Client: My target is a DUF5615 domain-containing protein from unclassified Chloroflexota, possibly just one domain of it. Where does my nanobody sit on it?

Consultant: Across a helix, a strand and the loop between them. The structures and every change in binding we discuss are computed predictions, with no measurement behind them.

Client: Here is the target: MRLLVDEALASDELMARLRTAGHHVETTEKGVLDAAVWRYAQETELTVLTGNAGDFMAEAQRTPDHHGLLVVYGERDPVKRMRAADIAGAVEHVREVCGEVLRGARLALNEWRHPPDA

And the starting nanobody: EVQLAESGGGLVEPGGSLRLSCAASGRTSSIYTMGWGRQAPGKQRELVATINSGGEADYVDSVKGRFTISRDNAKNTVYLQMNSLKPEDTAVYYCNAILLSPGTVLSSSWGQGTQVTVSS

This is the structural model for those sequences.
């Protein structure tokens, strides 16, 4: 997939895992306003991956044909918190089910973790 | 490594007009988007208008139809024409450049700001 990972979520481990899986991955520095990040993502056909949905949800509502918004929500239970491996696995699961391009999709990656062994 | 110089702010009555200018210098080849943000007292800074290299403009709803952003690529300059100004437009206006660095890292540069005050 073509991903723009928000600065707050962009750990070295997550970026490396996503790139090893074959994704195109871009990121931002701290302080770039969400509206600017969102506009760049739509002009360059990037799916936004963020830990802070905030203004991105409002931007997605304004842009019904957007290129996808993937959100990692916080978990109270530390065992359920998504680490870099969990996030990368969830992104891979989304790609397998939904394809390389998300049209208008807003997804909580917490719901896309790898299925348990069957 | 990009410098932004704003001008054109001032005091104007409601319904009046101002034109802001911003000249970019330095490593201007890294600029992806230019635009204008504003920050009113006690509020967070917001982008109000942006323009890409192809000349496509975007605006927040509160200024649509009243503000027009334009650019002169030969001068690396952007303009904000502000018409039908309202007291709620009172803010410090900042020029903004969105930069794309090697390694596909998005960053932001801001000018020093110019005061716009709309008051009777």
């Amino acid at each position: 997939m073509r991903l723009l990972v928000d600065e707050a979520l962009a750990s070295d481990e997550l970026m490396a895992r996503l790139r090893t899986a074959g994704h195109h991955v871009e990121t931002t520095e701290k302080g770039v306003l969400d509206a600017a990040v969102w506009r760049y993502a739509q002009e360059t056909e990037l799916t936004v991956l963020t830990g802070n949905a905030g203004d991105f949800m409002a931007e997605a509502q304004r842009t019904p044909d957007h290129h996808g918004l993937l959100v990692v929500y916080g978990e109270r239970d530390p065992v359920k918190r998504m680490r870099a491996a969990d996030i990368a696995g969830a992104v891979e699961h989304v790609r397998e089910v939904c394809g390389e391009v998300l049209r208008g999709a807003r997804l909580a990656l917490n719901e896309w973790r790898h299925p348990p062994d069957a | 490594e990009v410098q932004l110089a704003e001008s054109g702010g001032g005091l104007v009555e409601p319904g009046g007009s101002l034109r802001l200018s911003c000249a970019a210098s330095g490593r201007t080849s890294s600029i992806y988007t230019m635009g204008w943000g504003r920050q009113a007292p006690g509020k967070q800074r917001e982008l109000v208008a942006t323009i890409n290299s192809g000349g496509e403009a975007d605006y927040v709803d509160s200024v649509k139809g009243r503000f027009t952003i334009s650019r002169d690529n030969a001068k690396n300059t952007v303009y904000l024409q502000m018409n039908s100004l309202k007291p709620e437009d009172t803010a410090v206006y900042y020029c903004n450049a969105i930069l794309l660095s090697p390694g596909t890292v998005l960053s932001s540069s801001w000018g020093q700001g110019t005061q716009v005050t709309v008051s009777s």

Numbering runs sequentially along each chain, without an antibody scheme. The first mutant is L106S, in CDR3. L106 rests against target T28 and Y40, and its backbone hydrogen-bonds to those of T27 and E29.

Consultant: By the model, it is far less likely to bind, so the start remains the working design. No reliable pose emerges. Serine can make the same backbone bonds, which suggests that leucine's hydrophobic side chain holds this stretch in place.

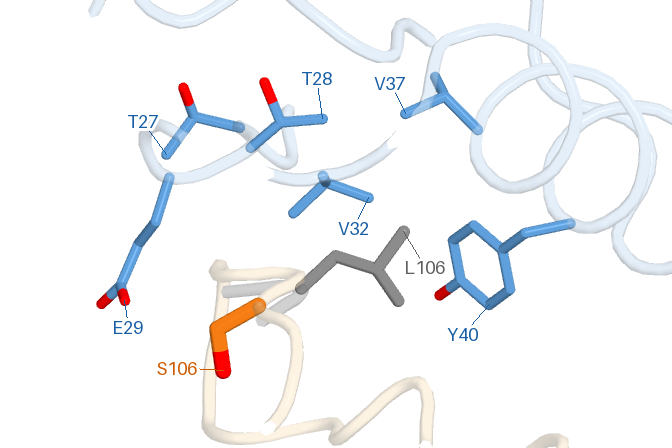
L106S near target T27, T28, E29 and Y40, with the old side chain gray, the new one orange and target residues blue. Throughout, dashed lines are the polar contacts of just the one model drawn; the text follows the consensus of the predictions, so the two can differ.

Client: What about Y59S, in CDR2? Y59 has no lasting contact with the target.

Consultant: The predicted chance of binding is about the same, and Y59 stays. Serine makes no steady contact either. The binder's neighboring D58 loses its contact with target R39, apparently at little cost.

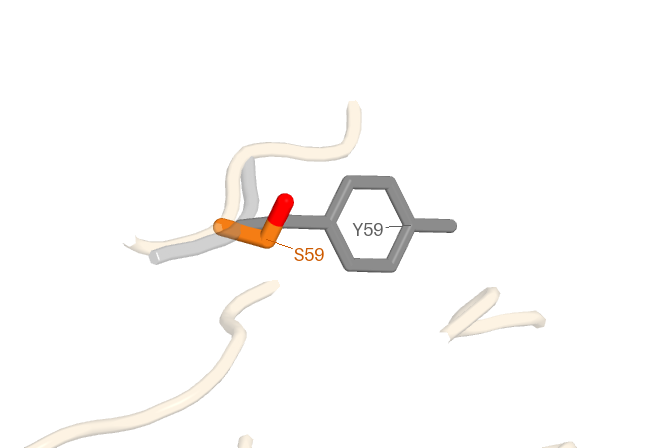
Y59S, with no target residue near enough to draw.

Client: Next come E56R and T104Y together. In CDR2, E56 has a backbone hydrogen bond with target R39 and lies near E43. In CDR3, T104 touches target E26 and pairs backbones with T27.

Consultant: This mutant is more likely to bind, by the model, and becomes the working design. Y104 keeps the old contacts and adds target H24, while binder V105 gains target T28. R56 has no steady partner, and binder Y32 loses its hydrogen bond to target E43. Broader aromatic packing or relief of repulsion between acids could explain the gain; this pair cannot separate them.

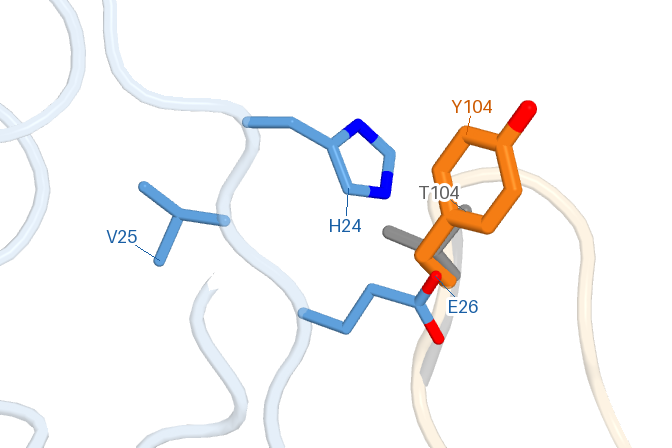
T104Y beside target H24, V25 and E26.

Client: And Y104V with S108L? Y104 lies on target H24 and E26, while S108, also in CDR3, touches target V32.

Consultant: The model makes binding far less likely, and neither is kept. It cannot place the nanobody with confidence. Losing the ring may hurt, as may a branched leucine beside the target's loop.

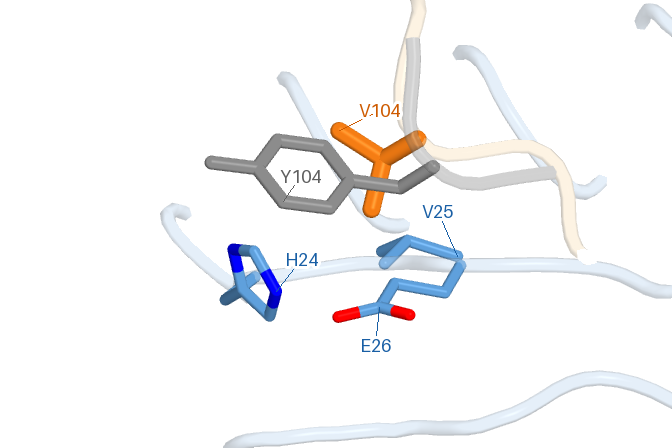
Y104V with target H24, V25 and E26.

Client: Suppose we combine D58F, L106T and S107R. D58 in CDR2 touches target R39, L106 meets target T28 and Y40, and S107 touches target E29.

Consultant: Predicted binding becomes much less likely, so the working design stands. There is no trustworthy pose to inspect. Another small polar residue at 106 is a natural suspect after L106S, but the other substitutions may contribute.

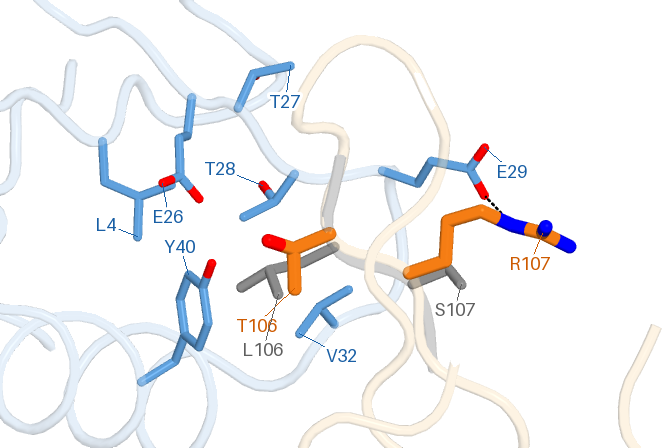
L106T and S107R among target T27, T28, E29 and Y40.

Client: How do V105R and S108E fare? V105 lies against target T27 and T28, and S108 against target V32.

Consultant: They leave the nanobody far less likely to bind in the model, and both are dropped. R105 touches target T27 and E29 without forming a salt bridge, and E108 still meets V32. An acid beside that hydrophobic residue may be costly, though the contacts do not settle the cause.

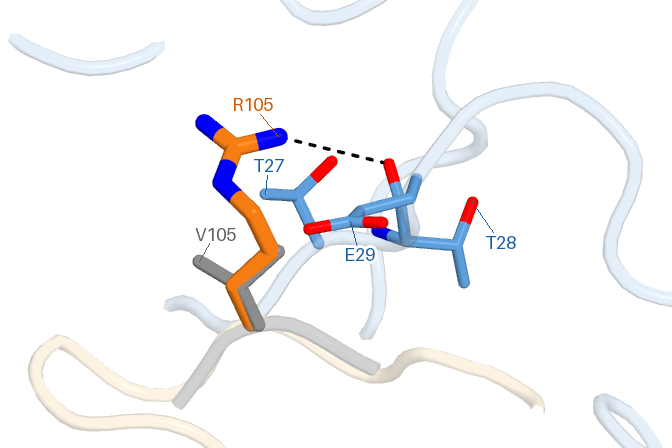
V105R beside target T27, T28 and E29.

Client: What about V105T alone, at that same contact with target T27 and T28?

Consultant: The model sees little difference, so valine stays. Threonine touches the same residues. It has nearly valine's branched shape, and the site seems to tolerate its hydroxyl without rewarding it.

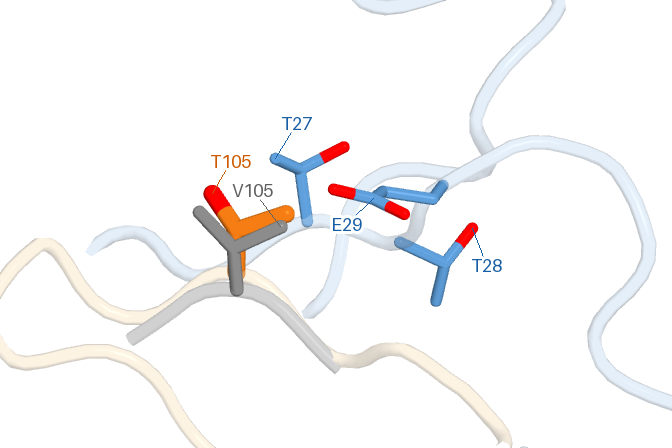
V105T next to target T27, T28 and E29.

Client: Then L100V, in CDR3, where leucine leans on Y40 of the target's helix?

Consultant: Binding is more likely, by the model, and V100 joins the working design. Valine still touches Y40, and binder Y32 regains its hydrogen bond to target E43. A shorter side chain may let the neighboring loops settle better against the helix.

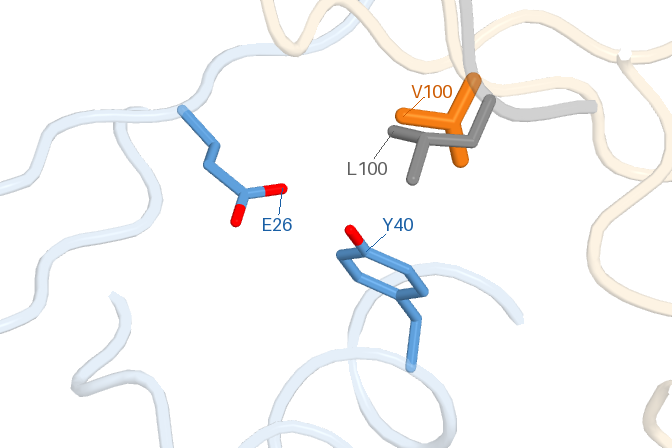
L100V with target E26 and Y40.

Client: And V100Y, replacing that valine on target Y40?

Consultant: That mutant comes out far less likely to bind in the prediction, so V100 is retained. The tyrosine leaves Y40 for target E26, while binder V105 picks up target E29. The ring probably does not fit where valine sits.

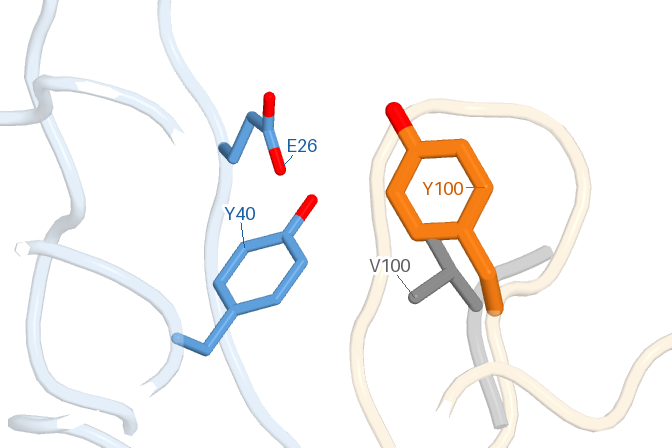
V100Y near target E26 and Y40.

Client: Consider Y32T with T50E. In CDR1, Y32 touches target Y40 and T44 and hydrogen-bonds to E43. In CDR2, T50 only grazes target R39.

Consultant: The modelled likelihood of binding falls steeply, and neither goes forward. E50 forms a salt bridge with target R39, but T32 keeps only the Y40 contact. The bridge may not repay the loss of tyrosine's reach, or burying the glutamate may carry its own cost.

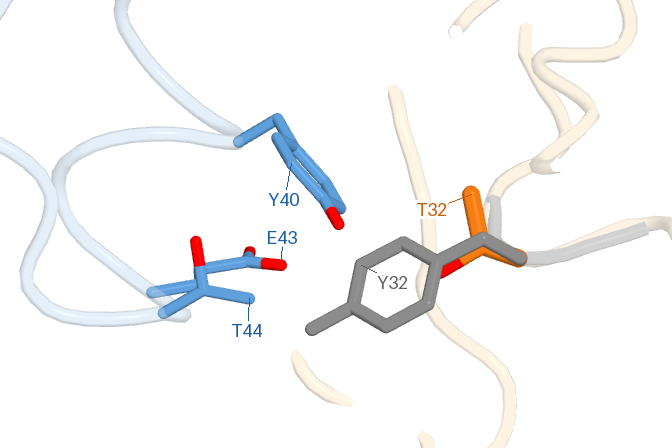
Y32T beside target Y40, E43 and T44.

Client: What of I98W and S107I, both in CDR3? I98 touches target A36, and S107 target E29.

Consultant: Together they are much less likely to bind, by the model, and are set aside. W98 spreads over target A36, R39 and Y40, while I107 stays on E29. More contact need not mean better fit: tryptophan may crowd the helix, or isoleucine may suit its acidic neighbor poorly.

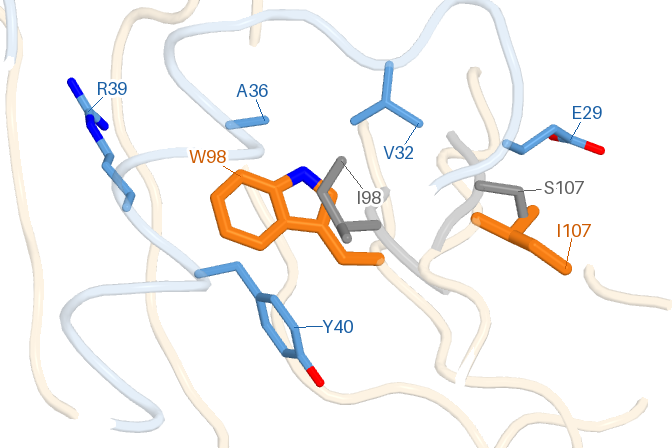
I98W and S107I with target E29, A36, R39 and Y40.

Client: And D58F by itself? D58 rests on target R39, close to the like charge of E43.

Consultant: Binding is predicted to be about as likely as before, so the working design keeps D58. Phenylalanine also lies on R39, but binder Y32 loses its bond to target E43, framework L47 loses target A36, and V105 loses target T28. Those losses may offset any relief from removing the charge.

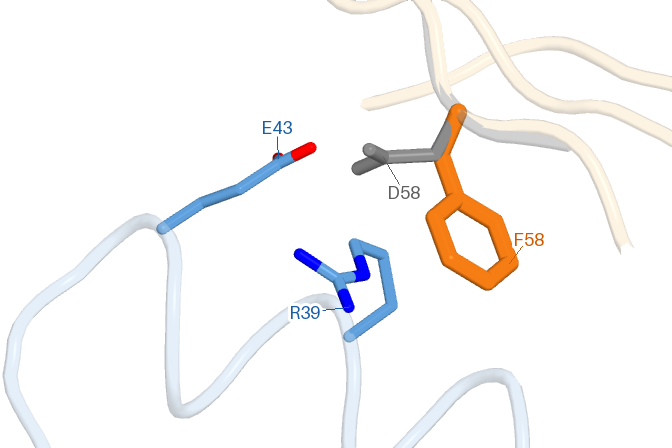
D58F near target R39 and E43.

Client: Now Y32R with L106T. Y32 meets target Y40, E43 and T44. L106 sits among target L4, T28 and Y40, pairing backbones with T27 and E29.

Consultant: By the model, this pair is far less likely to bind, and it is discarded. The pose is too uncertain to read. Both substitutions remove packing around target Y40, a plausible cause, though their shares are unknown.

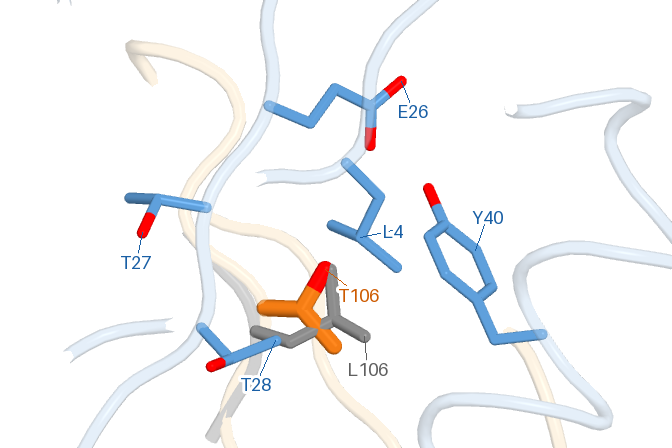
L106T among target L4, T27, T28 and Y40.

Client: What happens with Y104T, restoring the original residue where tyrosine covers target H24 and E26?

Consultant: The model finds it less likely to bind, so Y104 stays. Threonine keeps target E26 and the backbone pairing with T27, and adds a hydrogen bond to the backbone of V25, but loses H24. This single substitution supports a real contribution from tyrosine in the predictions, probably through its ring lying on the histidine.

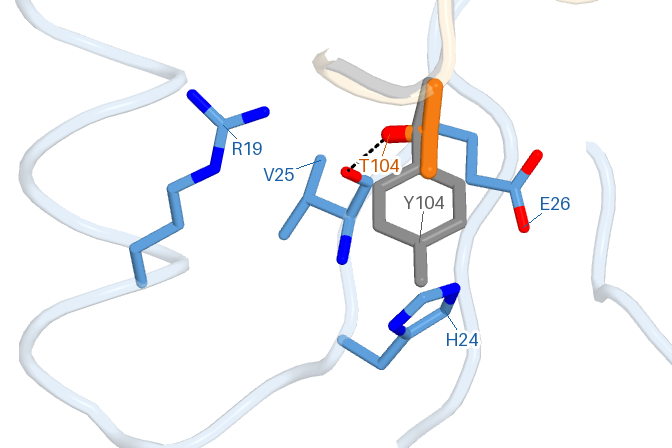
Y104T beside target R19, H24, V25 and E26.

Client: How about L106F, where leucine nestles against target L4, T28 and Y40?

Consultant: The chance of binding drops sharply in the model, and leucine is kept. No dependable pose results. Hydrophobic character alone seems insufficient: serine is probably too small and polar for this spot, and phenylalanine too bulky or rigid.

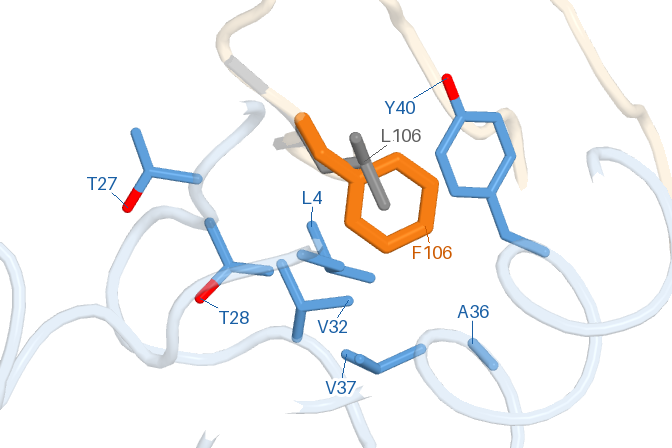
L106F surrounded by target L4, T28, V32 and Y40.

Client: And S108P? The serine now just brushes G31 and V32 in the target's loop.

Consultant: Proline makes binding less likely, by the model, and is not adopted. It sits more fully against both residues, so those contacts do not explain the decline. Binder V105 loses target T28, hinting that proline's constrained backbone disturbs the nearby stretch of CDR3.

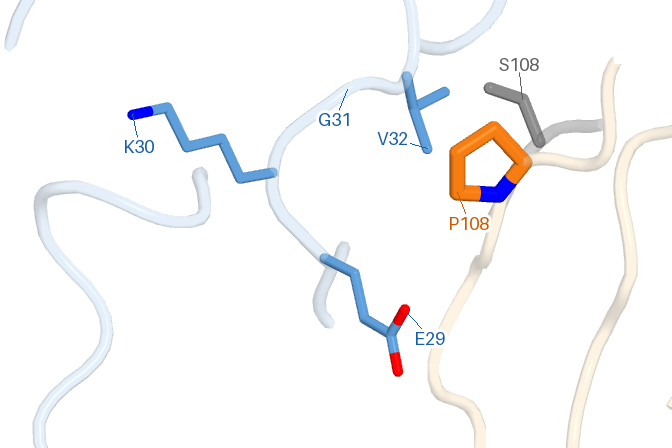
S108P alongside target E29, K30, G31 and V32.

Client: What does V100W do at valine's contact with target Y40?

Consultant: It gives a mutant predicted to be far less likely to bind, and valine remains. Tryptophan both touches and hydrogen-bonds to Y40, and binder V105 gains target E29. The contacts look favorable, but both aromatics fare badly here and valine beats leucine, so I infer that space is limited.

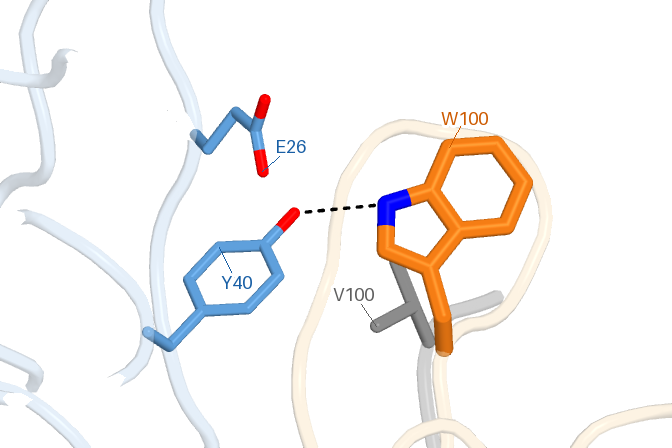
V100W next to target E26 and Y40.

Client: Then I98L, where isoleucine touches target A36?

Consultant: The model rates this one more likely to bind, and L98 enters the working design. Its contact moves from A36 to target Y40, while binder V105 trades target T28 for E29. Leucine is the same size but branches farther from the backbone, which may let it reach the ring without tryptophan's bulk.

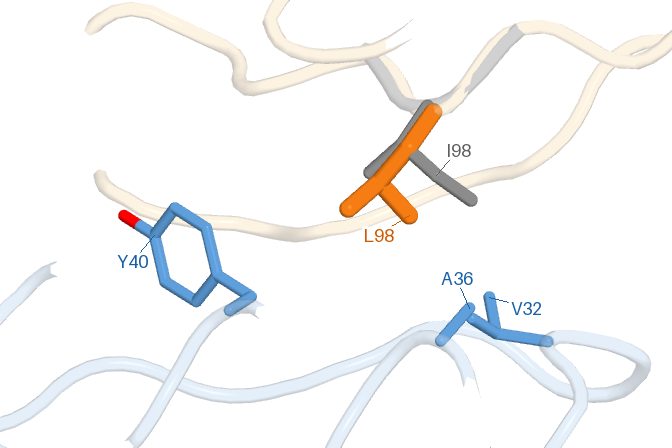
I98L with target V32, A36 and Y40.

Client: What about T33S, D58F and S108M together? T33 in CDR1 has no steady target contact, D58 lies on target R39, and S108 scarcely reaches target V32.

Consultant: Binding becomes more likely, by the model, and all three are carried forward. M108 lies against target V32 and A36, F58 stays on R39, and S33 still has no partner. Binder R56 now touches target E43, while L47 loses target L33 and A36, and T50 loses a hydrogen bond to target R39. Flexible methionine filling a hydrophobic patch is an appealing explanation, since D58F alone changes little in an earlier design, but no substitution is isolated here.

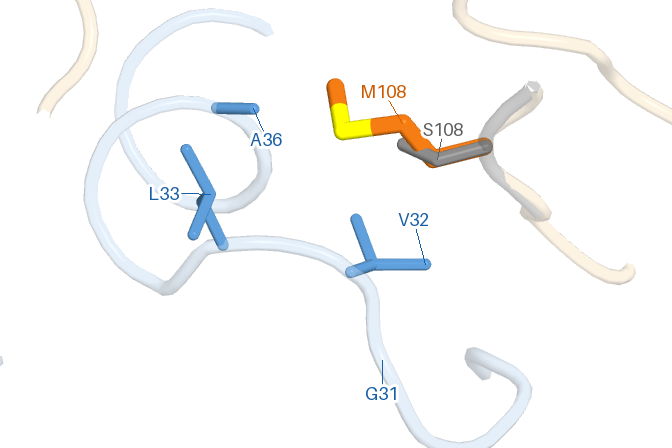
S108M beside target G31, V32, L33 and A36.

Client: Which design is best overall?

Consultant: That one, carrying T33S, E56R, D58F, I98L, L100V, T104Y and S108M. By the model, it is far more likely to bind than the start, and its interface is confidently predicted.

Its sequence is: EVQLAESGGGLVEPGGSLRLSCAASGRTSSIYSMGWGRQAPGKQRELVATINSGGRAFYVDSVKGRFTISRDNAKNTVYLQMNSLKPEDTAVYYCNALLVSPGYVLSMSWGQGTQVTVSS

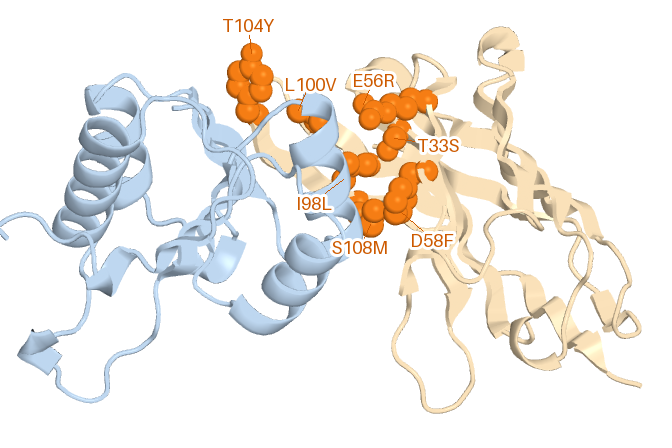
The whole final complex, with the target pale blue, the binder pale orange and side chains that differ from the start as orange spheres.

Client: So what does this target want from a binder?

Consultant: The predictions favor a CDR3 that pairs its backbone with target T27 and E29 and surrounds target Y40 with modest aliphatic side chains: leucine at binder positions 106 and 98, and valine at 100. They favor tyrosine at 104, over target H24 and E26, and retain it at 32, where it joins binder N52 in hydrogen-bonding to target E43. Methionine at 108, against target V32 and A36, and removal of the acid at 56 look useful, though only combined substitutions support them. Binder position 105 accepts valine or threonine, and 58 aspartate or phenylalanine.

They argue against replacing L106, putting large aromatics at 100 or placing proline at 108. With less certainty, they also disfavor tryptophan at 98 and charges at 105 and 108. On this surface, a side chain's fit seems to matter more than an extra hydrogen bond or salt bridge.